Interviewer: The target is a NUDIX hydrolase from Alphaproteobacteria: MVQSQIKPVAAVSVCVVRDGKVLLAKRANKRAFGMWSLPGGHIEYGEPVKTAALRELAEETGVTARIVRLLDCIDVIHKDRSGTVESHYVLTVFGAQWVSGTAIANSDASEVRWVRPEDIDSFAMTPGSGELIKRVVPVLTEI

The starting nanobody is: DVQLQASGGGSVQAGGSLRLSCVASQNVFIFPVMGWYRQVPGSQRERVALIAADLISYAGSVEGRFTISRDNAKNSIYLQMNNLKPEDSAVYYCRAIRGRNYWGQGTQVTVSS

Here is the predicted structure of the unmutated complex.
Amino acid sequence: MVQSQIKPVAAVSVCVVRDGKVLLAKRANKRAFGMWSLPGGHIEYGEPVKTAALRELAEETGVTARIVRLLDCIDVIHKDRSGTVESHYVLTVFGAQWVSGTAIANSDASEVRWVRPEDIDSFAMTPGSGELIKRVVPVLTEI
Amino acid sequence: DVQLQASGGGSVQAGGSLRLSCVASQNVFIFPVMGWYRQVPGSQRERVALIAADLISYAGSVEGRFTISRDNAKNSIYLQMNNLKPEDSAVYYCRAIRGRNYWGQGTQVTVSS
Repeated sequence: MVQSQIKPVAAVSVCVVRDGKVLLAKRANKRAFGMWSLPGGHIEYGEPVKTAALRELAEETGVTARIVRLLDCIDVIHKDRSGTVESHYVLTVFGAQWVSGTAIANSDASEVRWVRPEDIDSFAMTPGSGELIKRVVPVLTEI
Repeated sequence: DVQLQASGGGSVQAGGSLRLSCVASQNVFIFPVMGWYRQVPGSQRERVALIAADLISYAGSVEGRFTISRDNAKNSIYLQMNNLKPEDSAVYYCRAIRGRNYWGQGTQVTVSS
């Protein structure tokens, strides 16, 4: 008899580059309220990962971008004080080049901003986001 | 401020074709994501086809039979539906996304066996 299981949640984010800057979104939801990260969100059932990435980008920022590379697939695991897993996201991260559109915050973002990679440390980033962006931006700027 | 008008529905026999049109009150190239969804009464809307920049995505049930396209000069997007099946019968809605989600009023497609 197969028991019911808690499953990882599929998620996406997208690192959009324009003129040497990356697009960040300030989280408006309660879990990471006020912290900055890449635009992104949950993959919907039956939705291909690249479609989800560009949909979330459109909903949160209104920006059009072209995906140019798969950058990373990372675990985002949250544990309580006893070490019990409270949540597990499998996050697929894409790199994209800006195509058009002025970034305007919407949906799950309270603010959006084009940020130089060297200025990322001055932002209150969600855990691990700043390090990820610093690692991947050099790869995107060579494209 | 954004108005989406869907048209082109109708009745056809299985194996037939229809072309749906969606005309936007603003130029469609200003929307990062546009596409078509469909709904059978009592069910949730399901994705049929989307355009996101140069990415085009189809639901598996329609791949190879349906084609989404844009015509910027006519401020329109289209859904060419070939080899229609009774299970394709639904109300078809166009969608545009730029921050907010915009939906057309829908157009009925009925495929008889």

Designer: Every structure and every effect on binding described here is computed rather than measured.

Interviewer: With each chain numbered sequentially, are the binder edits Leu50Ile and Arg98Val together expected to enhance or reduce affinity?

Designer: To reduce it greatly. In the parent, Leu50 in CDR2 grazes target Thr51, and Arg98 in CDR3 rests against target Gly62. The variant has no reliable bound model, and neither edit can be singled out.

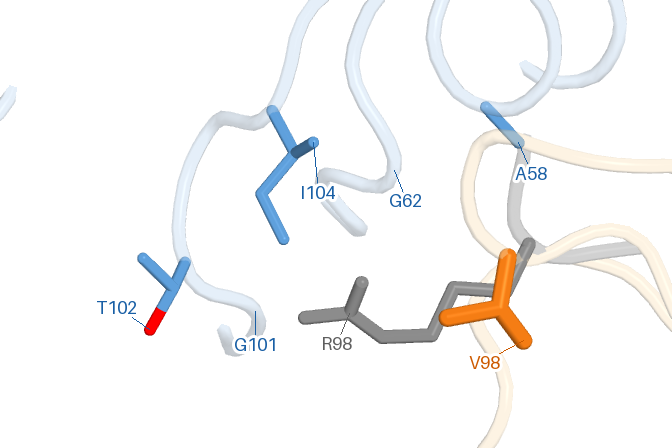
Binder Arg98Val, with the old side chain gray, the new one orange, and target residues including Gly62 and Ile104 blue. These views use one predicted model apiece and draw its polar contacts as dashes; only those that persist from model to model count as bonds in the text.

Interviewer: What verdict would you give Arg98His alone?

Designer: Unfavourable; predicted binding falls sharply. Histidine is shorter than arginine and usually uncharged, so it may meet the target's Gly62 loop differently, but the complex is too uncertain to show a cause.

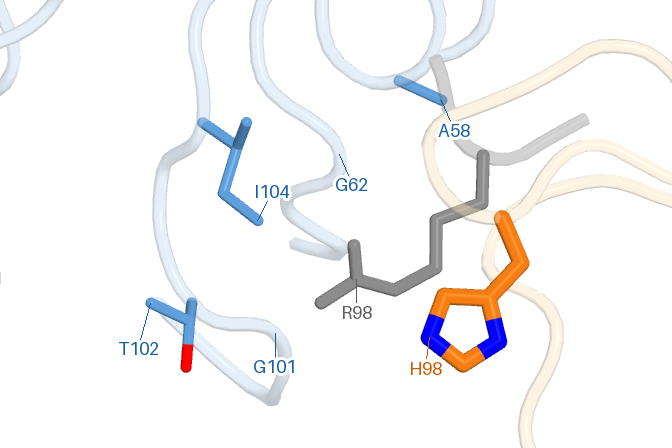
Binder Arg98His with target Ala58, Gly62 and Ile104.

Interviewer: Tell me whether Pro32Gly with Ser57Leu affects binding.

Designer: It seems to: modelled binding is far weaker. The parent's Pro32 in CDR1 nestles against target Ala58, Gly62, Val63 and Thr64, while its Ser57 in CDR2 hydrogen-bonds to target Thr51. Losing either the rigid ring or the hydroxyl could matter, though no dependable pose emerges.

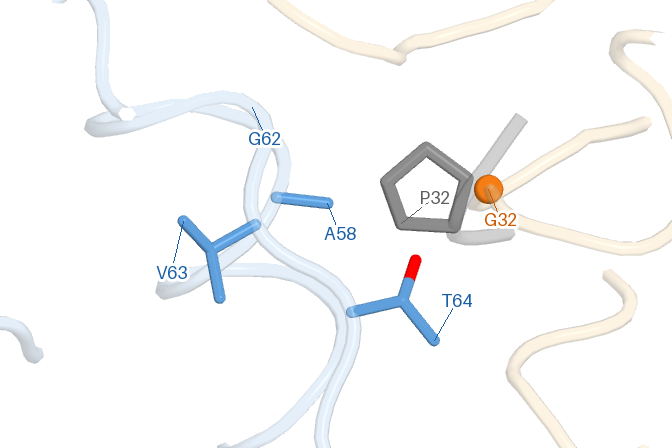
Binder Pro32Gly with target Ala58, Gly62, Val63 and Thr64.

Interviewer: Is Arg98Asn expected to be affinity-enhancing or affinity-reducing?

Designer: Expected to be strongly reducing. A short amide may not replace arginine's contact with target Gly62. That is only an inference, since this variant cannot be placed with confidence.

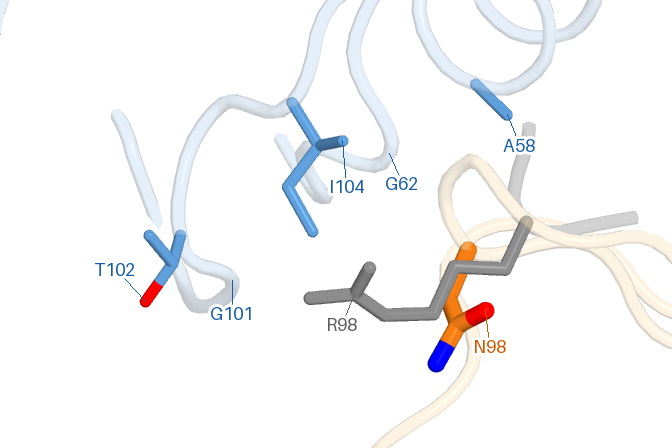
Binder Arg98Asn with target Ala58, Gly62 and Ile104.

Interviewer: What is your verdict on Ala52Leu with Arg98His?

Designer: Favourable; predicted binding goes up, and this becomes the parent. In CDR2, Ala52 touches target Leu54, whereas leucine also reaches target Thr51. Binder His98 still lies against target Gly62 and hydrogen-bonds to its backbone, and binder Ser57 gains packing against target Thr51. Because Arg98His alone fares badly, Leu52 makes the difference, plausibly by covering more of the helix with its nonpolar side chain.

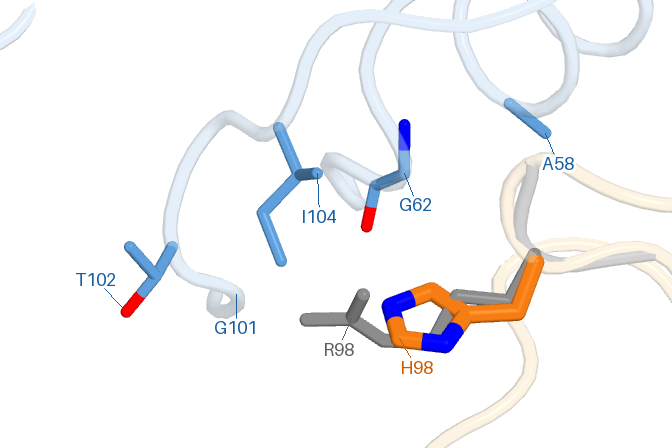
Binder Arg98His with target Gly62, Thr102 and Ile104.

Interviewer: Does Ile97Trp affect how the nanobody binds?

Designer: It seems to: predicted binding weakens greatly. The parent's Ile97 in CDR3 sits against Ala58 and Glu59 on the target helix. Tryptophan may be too bulky there, although there is no trustworthy pose to confirm it.

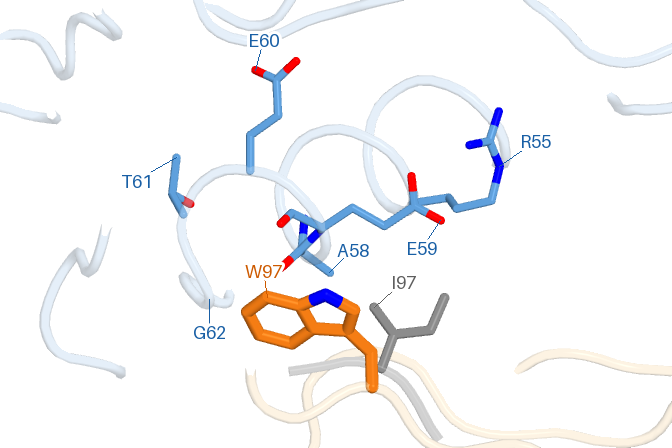
Binder Ile97Trp, laid onto the parent's pose, with target Arg55, Ala58 and Glu59.

Interviewer: Should Ala53Glu with Asn101Leu raise or lower affinity?

Designer: The prediction is much lower affinity. Ala53 in CDR2 only brushes target Thr64 and Ala65, as Asn101 in CDR3 does target Glu59. Such faint contacts don't explain the loss, and the variant's placement is uncertain.

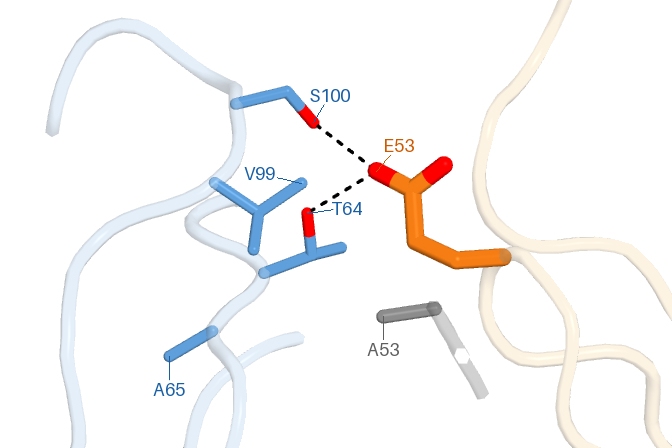
Binder Ala53Glu with target Thr64 and Ala65.

Interviewer: How would you judge Arg95Asn with Asn101Ile?

Designer: Unfavourable; computed binding drops steeply, with no convincing complex. The parent's Arg95 in CDR3 forms a salt bridge with target Glu59, and its Asn101 lies close by. Removing both the positive charge and a polar neighbour may leave that carboxylate poorly partnered, but their shares cannot be separated.

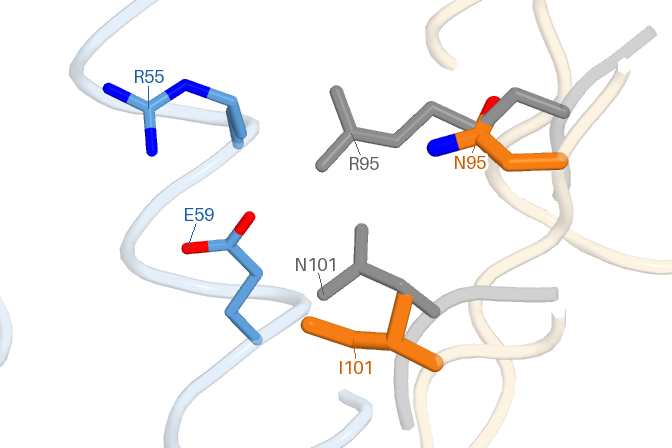
Binder Arg95Asn and Asn101Ile with target Arg55 and Glu59.

Interviewer: Tell me whether Ile97His with Gly99Tyr changes binding.

Designer: It seems to: modelled binding is much weaker. In the parent's CDR3, Ile97 covers target Ala58 and Glu59, and Gly99 makes a backbone-to-backbone hydrogen bond with that alanine. A polar histidine or a large tyrosine could disturb this arrangement; without a reliable pose, I can't say which.

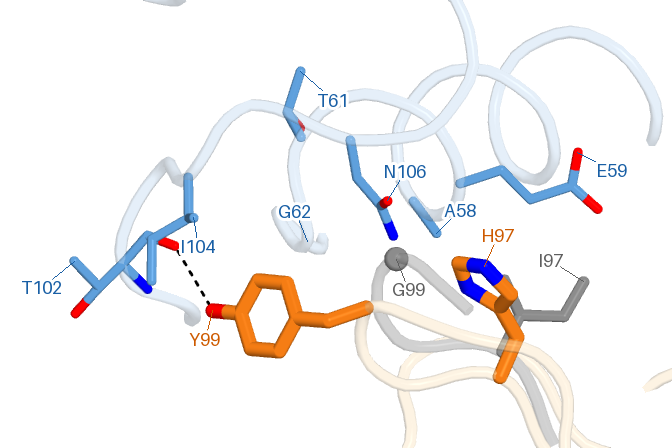
Binder Ile97His and Gly99Tyr with target Ala58, Glu59, Ile104 and Asn106.

Interviewer: Is Gly99Leu expected to enhance or reduce affinity?

Designer: Expected to enhance it greatly, so this is the new parent. Binder Leu99 keeps the backbone bond to target Ala58, adds one from its backbone to target Asn106, and fits against target Thr61, Gly62, Ile104 and Asn106. It probably buries surface that glycine leaves open, outweighing the loss of binder His98's hydrogen bond to target Gly62.

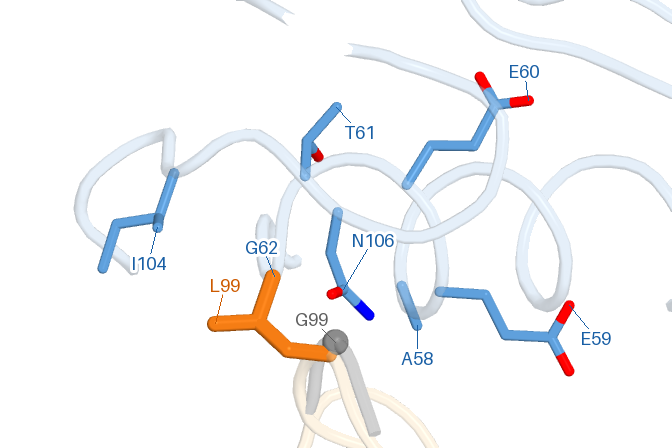
Binder Gly99Leu with target Ala58, Thr61, Gly62, Ile104 and Asn106.

Interviewer: What verdict would you give Phe29Ser with Ala53Gly?

Designer: Favourable; predicted binding rises, and both edits join the parent. Position 29 in CDR1 has no steady target contact before or after. Binder Gly53 still grazes target Thr64 but no longer Ala65, and binder Asp54 loses its packing against target Arg66. These contacts don't explain the gain.

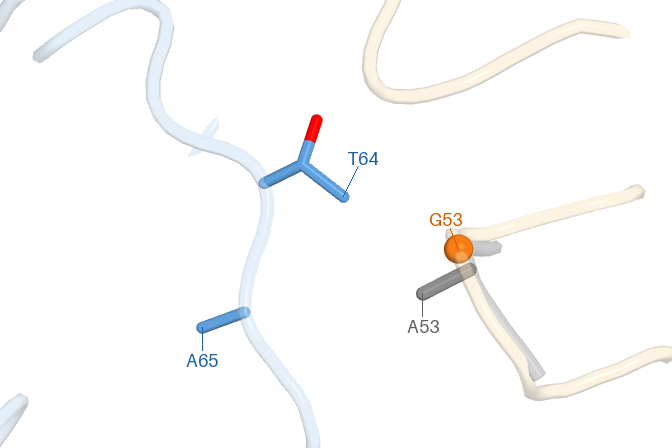
Binder Ala53Gly with target Thr64 and Ala65.

Interviewer: Do Leu52Met and Gly53Leu together affect binding?

Designer: They seem to: predicted binding weakens. Binder Met52 touches target Thr51 and Leu54 as leucine does, and binder Leu53 now presses against target Thr64, Arg66 and Val99. Binder His98 regains its hydrogen bond, but binder Pro32 loses target Gly62 and binder Leu55 loses target Leu54. Added bulk may shift the neighbouring residues, so new contacts come at the expense of existing ones.

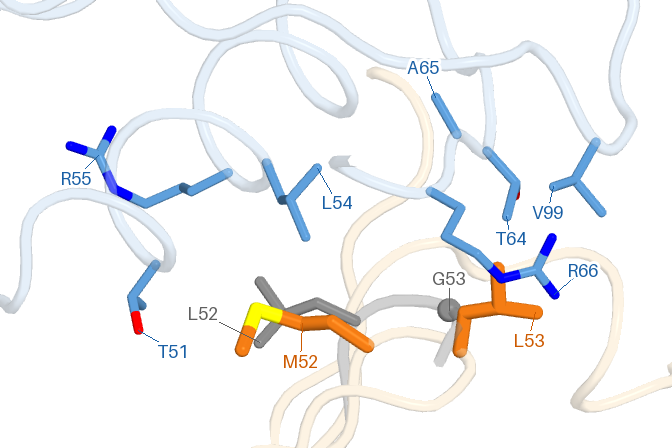
Binder Leu52Met and Gly53Leu with target Thr51, Leu54, Thr64, Arg66 and Val99.

Interviewer: Would you expect Asp54Leu with Leu99Asp to enhance or reduce affinity?

Designer: A large reduction is predicted. In CDR2, Leu54 exchanges aspartate's salt bridge with target Arg66 for simple packing. Binder Asp99 has a backbone bond to target Asn106 but loses leucine's packing and the bond to target Ala58. Binder Leu52 gains target Arg55, yet binder Ile97, His98 and Asn101 lose contacts with target Arg55, Gly62 and Glu59, respectively. Both edits could hurt: one removes a paired charge, and the other puts a charge where a nonpolar group fits.

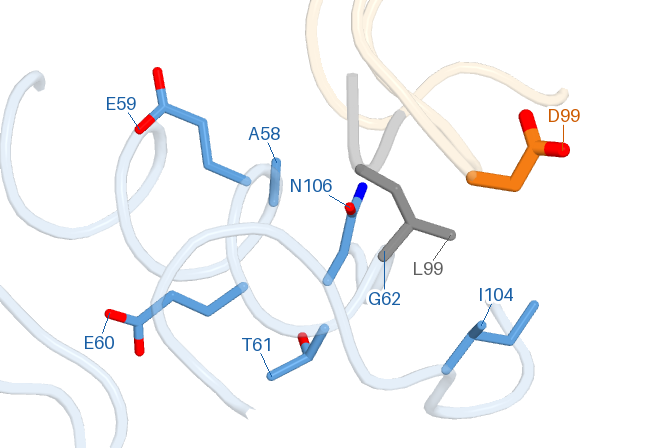
Binder Leu99Asp with target Ala58, Thr61, Ile104 and Asn106.

Interviewer: What is the verdict on Gly53His with Ser57Leu?

Designer: Unfavourable; computed binding goes far down, and the pose is unresolved. Histidine adds bulk where binder Gly53 skims target Thr64, and leucine cannot reproduce binder Ser57's side-chain hydrogen bond to target Thr51. Both variants containing Ser57Leu fare badly, but neither isolates it.

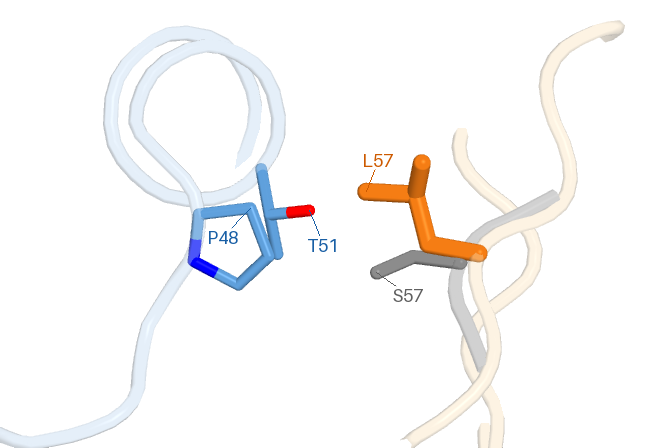
Binder Ser57Leu, laid onto the parent's pose, with target Pro48 and Thr51.

Interviewer: Tell me whether Asp54Tyr with Ser57Lys affects binding.

Designer: It seems to: predicted binding weakens greatly. Binder Tyr54 lies against target Arg66 and Ile67 and hydrogen-bonds to the latter's backbone, but the salt bridge is gone. Binder Lys57 touches target Pro48 instead of bonding to Thr51. Framework Arg47 leaves target Pro48, gaining contact with target Glu47 and a salt bridge with target Glu44. Apparently these gains do not make up for the original polar pairs.

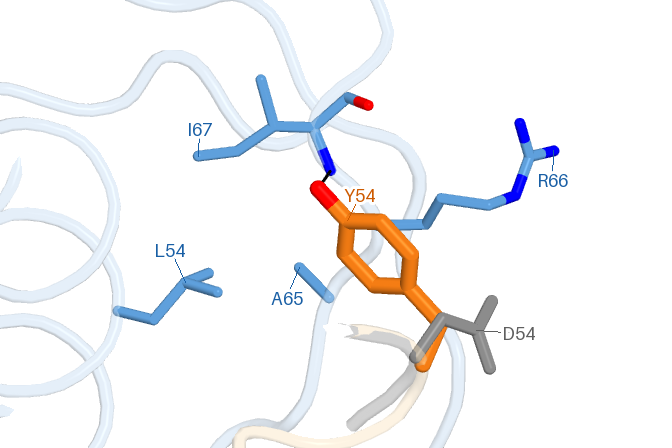
Binder Asp54Tyr with target Arg66 and Ile67.

Interviewer: Which design comes out best overall?

Designer: The one carrying Phe29Ser, Ala52Leu, Ala53Gly, Arg98His and Gly99Leu. It is predicted to bind far better than the start, with a confidently modelled interface.

Its sequence is: DVQLQASGGGSVQAGGSLRLSCVASQNVSIFPVMGWYRQVPGSQRERVALILGDLISYAGSVEGRFTISRDNAKNSIYLQMNNLKPEDSAVYYCRAIHLRNYWGQGTQVTVSS

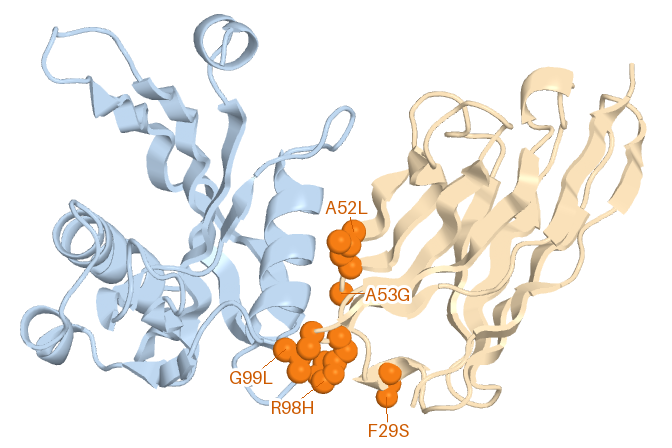
The final complex, with the target pale blue, the binder pale orange, and side chains that differ from the start as orange spheres.

Interviewer: What does this target want from a binder?

Designer: The predictions favour aliphatic side chains on its helix and neighbouring loops. The clearest cases are binder Leu99, against target Thr61, Gly62, Ile104 and Asn106, and binder Leu52, against target Thr51 and Leu54. Binder Pro32, Leu55 and Ile97 extend that packing, while His98 is supported only in designs that also enlarge position 52.

They also favour keeping the polar partners: binder Asp54 for target Arg66, binder Arg95 and Asn101 for target Glu59, and binder Ser57 for target Thr51. That evidence comes from paired edits, so it is less certain. Framework Arg47 bonds to the backbone of target Gly46 but is never varied.

On the binder, the predictions discourage tryptophan at 97 and swapping Arg98 alone for histidine or asparagine in the starting design. More tentatively, they argue against bulk at 53, aspartate or tyrosine at 99, and giving up a salt bridge or hydrogen bond merely to touch more surface.